A nanobody against a DUF6966 domain-containing protein

Our starting point is a phenylalanine that sits on a helix of the target, with glutamates a turn away on either side. The target is a DUF6966 domain-containing protein from Candidatus Berkiella cookevillensis, and the binder is a nanobody of 113 residues. All the structures and binding effects here are computed rather than measured, so they may be mistaken.

The target sequence is: MCKRRKVTQSEEMIKIIKEIMILIEYDYIGKENRYYKYFEIVLERLNKPHDLKKMVKELRGLFGGMGTFNDFLLHKDLVTLLIEENDRLEEQKENLFSLCEEILGSDFK

The starting nanobody is: EVQLVESGGGVVQPGGSLRLSCVASRITVSMSFMAWYRQTPGNQRDWLATIFPKGRARYADSVKGRFTVSRDNAKNTVYLQMNSLRPEDTALYYCRDSFRDYWGQGTLVTVSS

This is the structural model for those sequences.
């Protein structure tokens, strides 16, 4: 067999979420961060039988205005931003959002 | 109230190009996830592209390399440049503010010989 199996949308989501969790570990709060703990639960659900569209509808709540994951930033301490790590985190937020839109693109509200 | 107004649609031959515009009011396009979708009769709307606050863009596989999303912050306007158009690109094209779930009324693109 010369061809590789194409990555599923669930597999792509797992990859993105794992990268986000690695980035959150740079924050001074580390693994105690509420988003780290939230993504642990999401990752567990993705590794079991699941309804991907239903999960993605829930995940869209991460992306919005103030007080959502979208405005979460990584800090070295109480006052110091982690510039490069936040650029990487922003890129992964964009990847996650775009994958969610691709999955739900046919389900307008 | 927020308004998104799409324009630039029309009739074009296969292989042609069109540039769509989405003018926003009462929001700042550089502060939101601005997206383009399209819808054909009898089908659901398909996501095409999103431009993010830092200016990066993401595309659906079906349009990568042919479509480019961009933004003019001074005009509060998002664009969709569509090249190498095909008959299957015929659709009603919508602009969306994904944070607030606002939609424009759409602009019609017809690709026909």
């Amino acid at each position: 067999m010369c061809k590789r199996r194409k990555v599923t949308q669930s597999e792509e989501m797992i990859k993105i979420i794992k990268e986000i969790m690695i980035l959150i570990e740079y924050d001074y709060i580390g693994k105690e961060n509420r988003y780290y703990k939230y993504f642990e639960i999401v990752l567990e659900r993705l590794n079991k039988p699941h309804d991907l569209k239903k999960m993605v509808k829930e995940l869209r709540g991460l992306f919005g205005g103030m007080g959502t994951f979208n405005d979460f930033l990584l800090h070295k301490d109480l006052v110091t931003l982690l510039i490069e790590e936040n650029d990487r985190l922003e890129e992964q937020k964009e990847n996650l959002f775009s994958l969610c839109e691709e999955i739900l693109g046919s389900d307008f509200k | 109230e927020v308004q998104l107004v799409e324009s630039g649609g029309g009739v074009v031959q296969p292989g042609g190009s069109l540039r769509l515009s989405c003018v926003a009011s009462r929001i700042t396009v550089s502060m939101s996830f601005m997206a383009w979708y399209r819808q054909t009769p009898g089908n659901q709307r398909d996501w095409l592209a999103t431009i993010f606050p830092k200016g990066r863009a993401r595309y659906a596989d079906s349009v990568k390399g042919r479509f480019t999303v961009s933004r003019d912050n001074a005009k509060n306007t998002v664009y969709l440049q569509m090249n190498s158009l095909r008959p299957e690109d015929t659709a009603l094209y919508y602009c969306r503010d994904s944070f607030r779930d606002y939609w424009g009324q759409g602009t019609l693109v017809t690709v026909s010989s």

Numbering runs sequentially along each chain and follows no antibody scheme. Our phenylalanine is target Phe97, and its acidic neighbours are Glu94 and Glu101. The nanobody's CDR1 and CDR3 loops meet Phe97 and the nearby target residues Phe63 and Asn70. CDR2 lies along the acidic helix, and the framework reaches the target's C-terminal tail. Each trial mutates the best design so far, which we call the baseline, and is compared with it.

We begin with R58K in CDR2. Binder Arg58 forms a salt bridge with target Glu94, hydrogen-bonds to Asn95 and rests against Ser98. When R58K is introduced, predicted binding is essentially unchanged, and the baseline stays. Lysine keeps the contacts with target Asn95 and Ser98 but drops the salt bridge, while binder Thr50 leaves target Phe97. Another long, positive side chain apparently serves about as well.

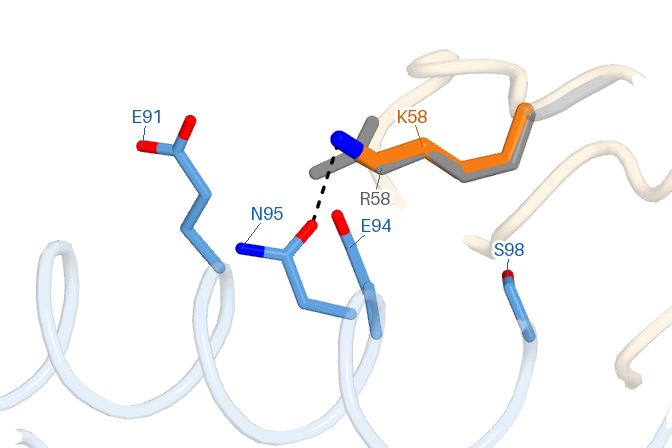
R58K is shown with the old side chain in gray, the new one in orange, and target Glu91, Glu94, Asn95 and Ser98 in blue. Dashes in these pictures mark polar contacts in a single prediction; a bond that most other predictions lack is treated as absent in the text.

The second trial is R56E/R58F. Along with Arg58, it replaces binder Arg56, which lies against target Glu91 and Glu94 and pairs its charge with the latter. The computed verdict is strongly detrimental, so both arginines stay. The variant has no reliable placement on the target. Putting a negative charge among glutamates is plausibly costly, but this trial cannot divide the blame between the mutations.

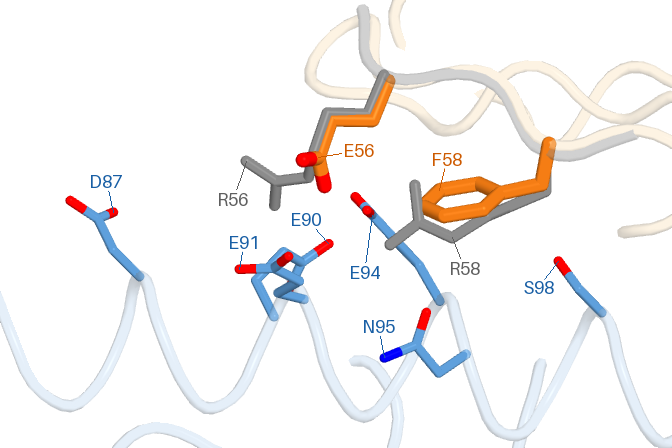
R56E/R58F is laid onto the earlier design's pose, near target Asp87, Glu91, Glu94 and Asn95.

Next comes R58F alone, replacing the arginine that touches target Glu94, Asn95 and Ser98. Set against the baseline, its predicted binding is far inferior, and it is dropped. Again no dependable bound arrangement emerges. This mutation is enough to do the damage, probably because phenylalanine offers a polar surface neither charge nor hydrogen bonds.

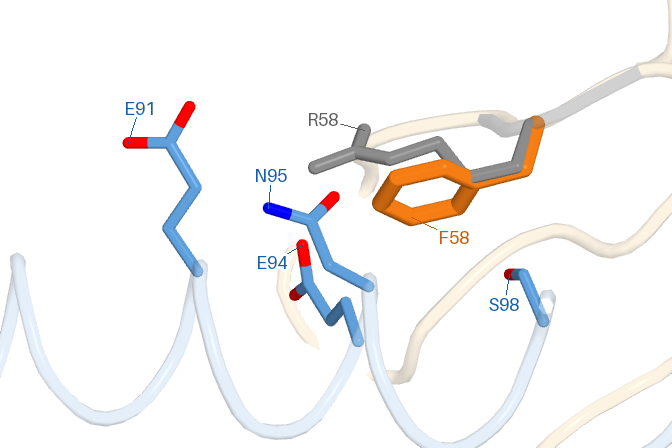
R58F is overlaid on the earlier design's pose, beside target Glu91, Glu94, Asn95 and Ser98.

We move to CDR1 for F33R. Binder Phe33 nestles against target Phe63, Asn70 and Phe97. With F33R, the binder is predicted to hold the target more firmly, and this becomes the baseline. Arginine leaves Phe63, stays against Phe97 and hydrogen-bonds to Asn70, which may account for the gain. The framework adjusts too, with binder Trp47 taking over from Tyr37 as a hydrogen-bond partner of target Glu101.

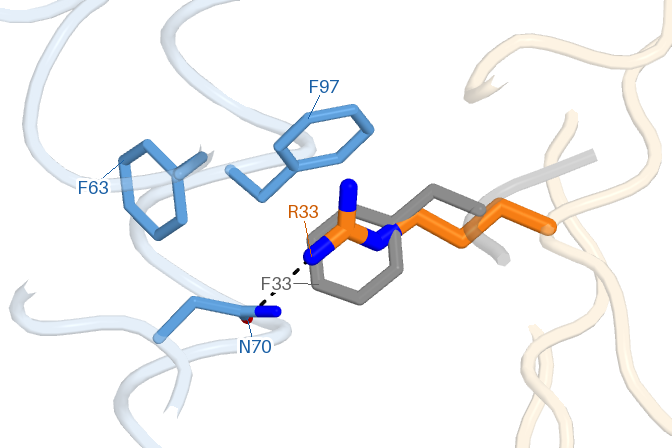
F33R appears with target Phe63, Asn70 and Phe97.

The fifth trial is F99L in CDR3. In the current baseline, binder Phe99 touches only target Gly64. Once F99L is made, the binder is expected to grip more tightly, so the mutation is carried forward. Leucine settles against target Phe63 and Phe97, suggesting that a smaller, branched hydrophobic group fits these rings better. The gain comes despite the loss of salt bridges from binder Lys54 to target Asp87 and from binder Asp101 to target Lys109.

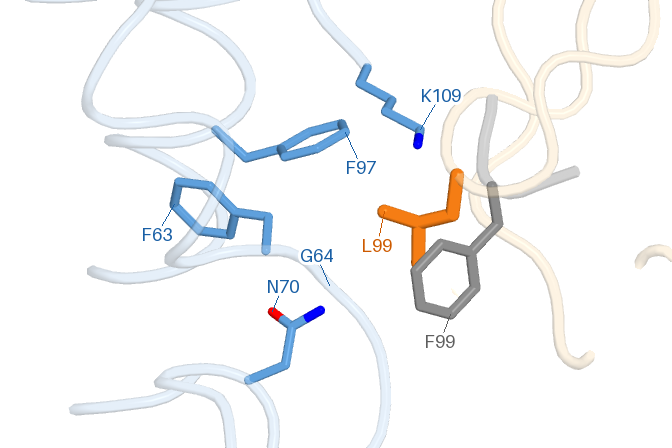
F99L is drawn among target Phe63, Gly64, Asn70 and Phe97.

Now consider R33H. Binder Arg33 hydrogen-bonds to target Asn70 and leans on Phe97. Carrying R33H, the binder is severely impaired in modelled binding, and Arg33 stays. Histidine still touches Phe97 but misses the Asn70 bond, perhaps because it is too short. Farther away, the backbone hydrogen bond between binder Arg45 and target Ser106 disappears, although binder Gln44 gains contacts with the tail.

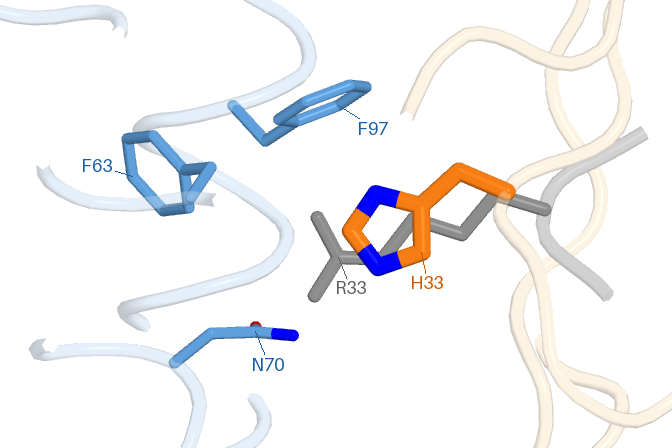
R33H is seen beside target Phe63, Asn70 and Phe97.

The seventh trial is T50P, at the start of CDR2, where binder Thr50 now hydrogen-bonds to target Glu101. When T50P enters the baseline, predicted binding is greatly weakened, and the mutation is discarded. The variant cannot be positioned with confidence. Proline lacks the hydroxyl and also constrains the backbone, and either could be responsible.

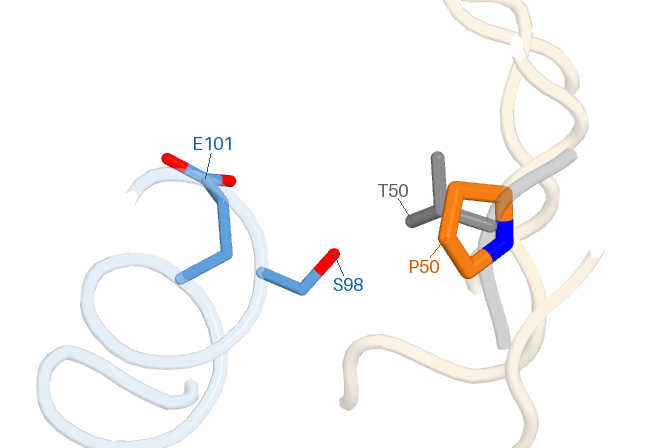
T50P is shown with target Ser98 and Glu101.

R56K follows, changing the binder arginine that lies along target Glu91 and forms a salt bridge with Glu94. The prediction judges it highly detrimental, so Arg56 remains. No trustworthy complex is obtained. Since lysine preserves the charge, arginine's longer reach or its broad, hydrogen-bonding guanidinium group probably matters here.

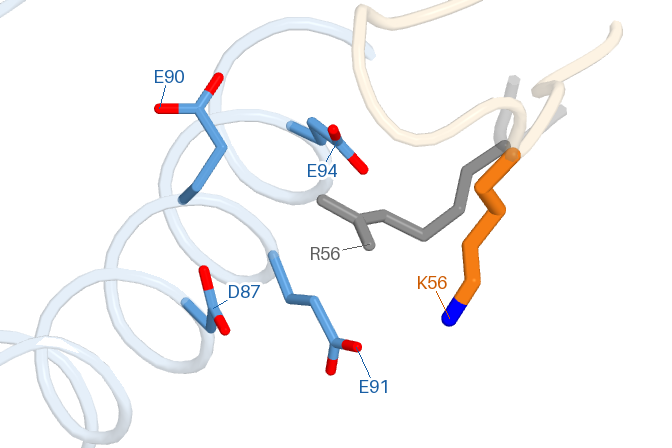
R56K appears near target Asp87, Glu90, Glu91 and Glu94.

The ninth trial, F52Y, adds a hydroxyl to the CDR2 ring that rests on target Glu94 and Phe97. Compared with the baseline, the variant's computed binding is far poorer, and it is set aside. Its position on the target is uncertain. One possibility is that the hydroxyl cannot be accommodated with the surrounding binder residues as they stand.

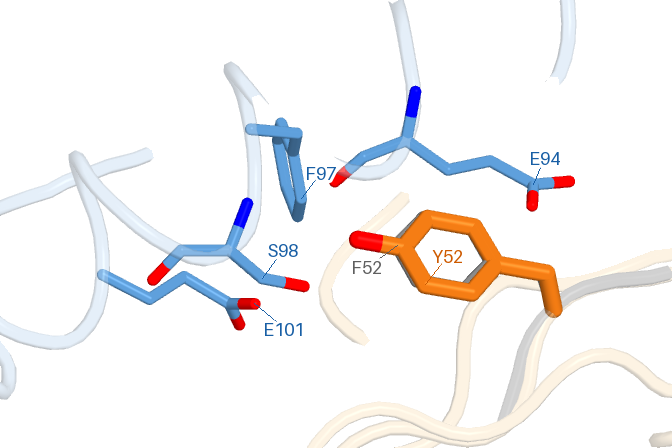
F52Y is placed on the earlier design's pose, with target Glu94, Phe97, Ser98 and Glu101.

In CDR3 we come to R96I. Binder Arg96 donates a hydrogen bond to the backbone of target Phe108 in the tail. With R96I, the modelled hold is much less firm, and we keep the arginine. Isoleucine makes no lasting contact with the target, and binder Leu99 comes away from target Phe63. A short, nonpolar side chain presumably cannot maintain the link to the tail.

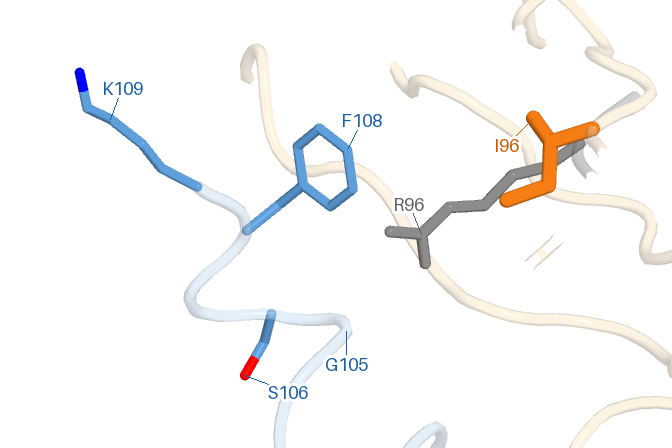
R96I is drawn with target Gly105, Ser106, Phe108 and Lys109.

The next mutation is S98E. This is the binder's own Ser98, in CDR3, which touches target Phe97 and hydrogen-bonds to Glu101. Once S98E is made, the predicted grip is far looser, and the baseline stands. There is no convincing pose to inspect, but a larger, negative side chain would probably crowd Phe97 and repel Glu101.

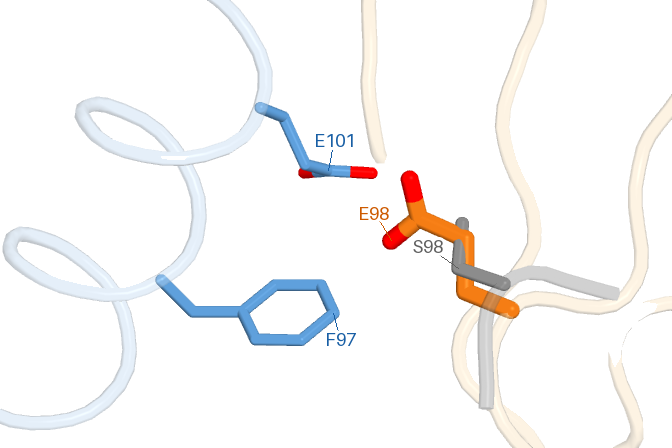
S98E is superimposed on the earlier design's pose, next to target Phe97 and Glu101.

The twelfth trial is R58W. By now binder Arg58 hydrogen-bonds to the backbone of target Glu91, in addition to its contacts with Glu94, Asn95 and Ser98. Carrying R58W, the binder is heavily impaired in predicted binding, so tryptophan is rejected. No clear binding mode is found. As with phenylalanine, a bulky, uncharged ring seems ill suited to this polar stretch.

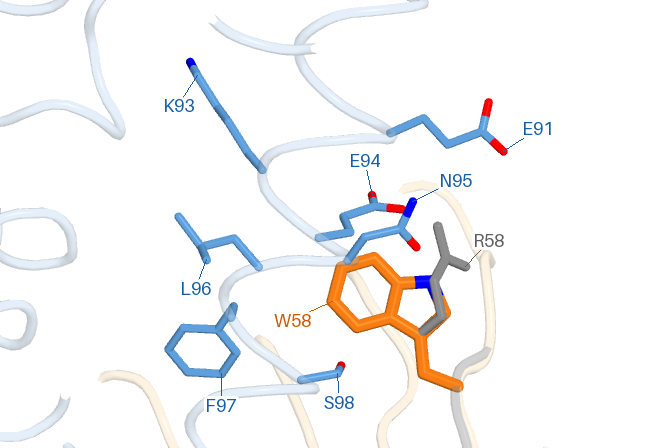
R58W is laid onto the earlier design's pose, among target residues including Glu91, Glu94, Asn95 and Ser98.

Then comes R96K, at the binder arginine that bonds to the backbone of target Phe108. When it is introduced, computed binding is sharply weakened, and Arg96 is retained. Lysine only grazes Phe108. Binder Trp47 also loses its hydrogen bond to target Glu101, and binder Leu99 leaves target Phe63. Together with the isoleucine result, this suggests a need for arginine's reach and shape that charge alone cannot meet.

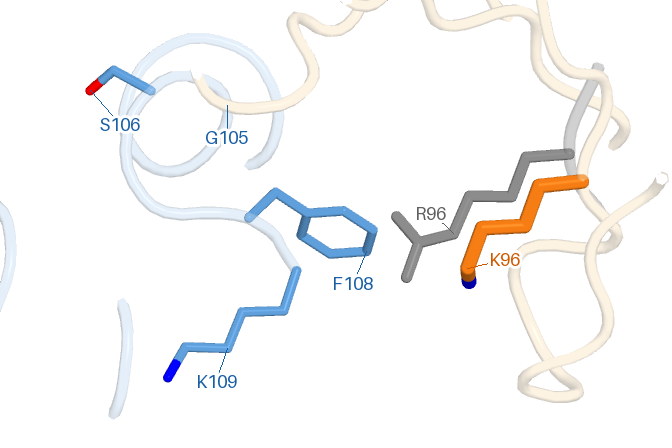
R96K is shown beside target Gly105, Ser106, Phe108 and Lys109.

The fourteenth trial is R33Y, replacing the CDR1 arginine that bonds to target Asn70 and lies on Phe97. The modelled verdict is beneficial, and Tyr33 joins the baseline. Tyrosine preserves both contacts, plausibly combining an aromatic face for Phe97 with the Asn70 bond that phenylalanine and histidine do not make.

Shifts elsewhere may contribute. Binder Tyr37 regains target Glu101, binder Lys54 regains target Asp87, and the backbone of binder Leu99 bonds to target Arg60. Meanwhile, binder Arg56 and Arg58 give up some contact with the acidic helix.

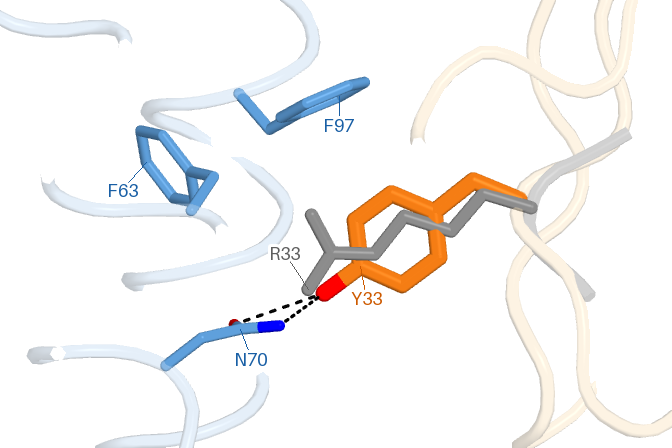
R33Y appears with target Phe63, Asn70 and Phe97.

Next is F52Y/K54T in CDR2. Binder Phe52 rests on target Glu94 and Phe97, and binder Lys54 forms a salt bridge with target Asp87. Set against the baseline, the variant has superior predicted binding, and both mutations are adopted. Tyr52 keeps the ring's packing and adds hydrogen bonds to the backbone of target Glu94 and to the backbone and side chain of target Ser98. Thr54 trades Asp87 for a hydrogen bond to Glu94, and binder Arg56 and Arg58 recover their lost contacts.

Recall that F52Y alone fares poorly in the ninth trial. Its effect seems to depend on context, and both positions 33 and 54 now differ.

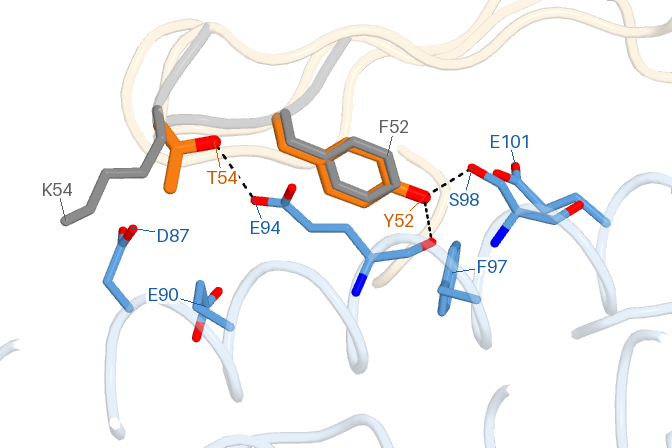
F52Y/K54T is drawn with target Asp87, Glu94, Phe97 and Ser98.

The sixteenth trial, T54K, puts lysine back in place of the binder threonine that bonds to target Glu94. With T54K, the binder is expected to hold the target far less firmly, so Thr54 stays. The prediction yields no assured placement. Lys54 is tolerated alongside Phe52, so we can infer that Tyr52 depends on its neighbour at 54, and that Tyr33 is not enough to accommodate it.

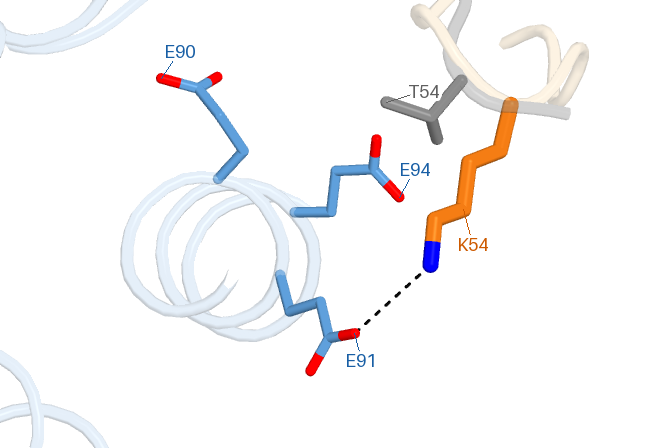
T54K is seen near target Glu90, Glu91 and Glu94.

Now R58K is tried on this baseline, where binder Arg58 contacts the backbone of target Glu91 as well as Glu94, Asn95 and Ser98. Once it is made, the computed grip is about as tight as before, and the baseline keeps arginine. Lysine retains target Asn95 and Ser98 and moves the salt bridge from Glu94 to Glu91. A flexible, positive side chain seems to have a choice of partners here.

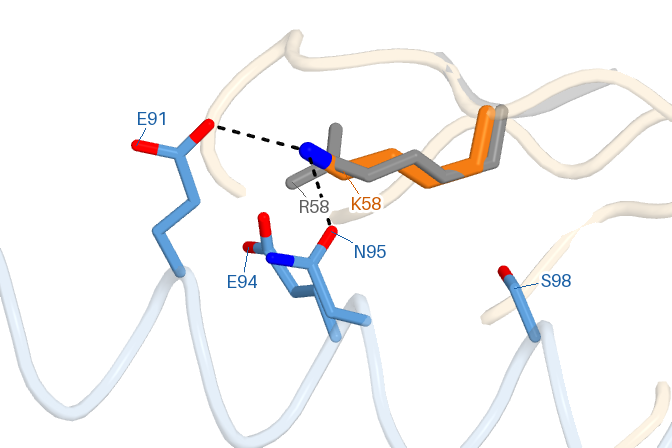
R58K is shown with target Glu91, Glu94, Asn95 and Ser98.

The eighteenth trial is R56Y. Binder Arg56 now forms salt bridges with target Asp87 and Glu94 and lies against Glu91 and Glu94. Carrying R56Y, the binder is greatly impaired in predicted binding, and the mutation is dropped. The bound geometry is unresolved. Tyrosine cannot form salt bridges, and the result fits the earlier suggestion that this position needs arginine specifically.

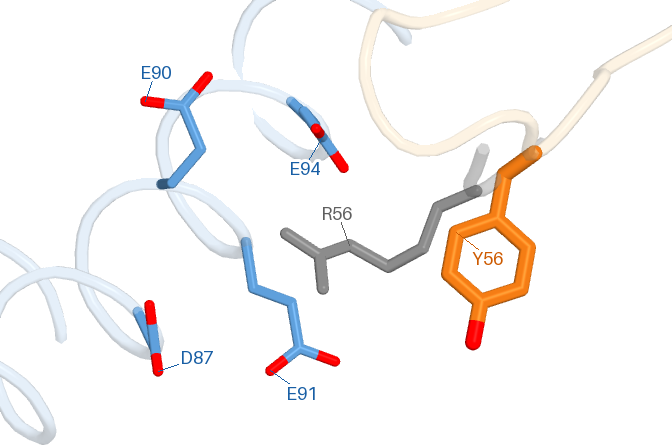
R56Y appears beside target Asp87, Glu90, Glu91 and Glu94.

We turn to T54V, which puts a methyl group in place of the hydroxyl on binder Thr54, a hydrogen-bond partner of target Glu94. When T54V is introduced, modelled binding is much weakened, and threonine remains. No credible pose emerges. Valine is nearly the same size, so the hydroxyl is probably what matters, and the lysine result suggests that a long, charged donor cannot stand in for it beside Tyr52.

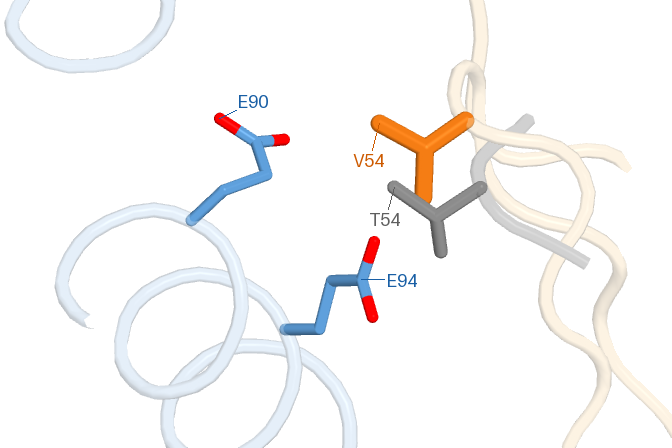
T54V is drawn with target Glu90 and Glu94.

The best design overall is therefore the one from the fifteenth trial. It carries F33Y/F52Y/K54T/F99L relative to the start, its predicted binding is far better, and its interface is modelled with confidence.

Its sequence is: EVQLVESGGGVVQPGGSLRLSCVASRITVSMSYMAWYRQTPGNQRDWLATIYPTGRARYADSVKGRFTVSRDNAKNTVYLQMNSLRPEDTALYYCRDSLRDYWGQGTLVTVSS

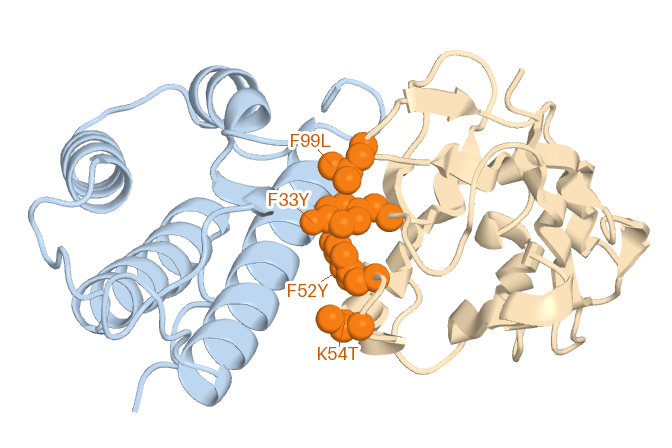
The whole final complex has the target in pale blue, the binder in pale orange, and the side chains that differ from the start as orange spheres.

So what does this target want from a binder? Around target Phe97, the predictions favor close packing edged with hydrogen bonds. That means a tyrosine at binder position 33 to reach target Asn70, a leucine at 99 against target Phe63 and Phe97, and a small serine at 98. They favor tyrosine at binder position 52 when threonine at 54 accompanies it.

Along the acidic helix, they favor arginine at binder position 56 and either arginine or lysine at 58. Binder Thr50 bonds to target Glu101, and binder Arg96 holds the backbone of the tail. The framework's Tyr37, Gln44, Arg45, Trp47 and Trp103 also line this end of the interface, though no trial tests them.

On the binder, the predictions argue against aromatic rings at 56 or 58, histidine at 33, proline at 50, glutamate at 98 and isoleucine at 96. They also warn against some swaps that look mild, namely lysine for arginine at 56 or 96, valine for threonine at 54, and tyrosine at 52 while lysine occupies 54.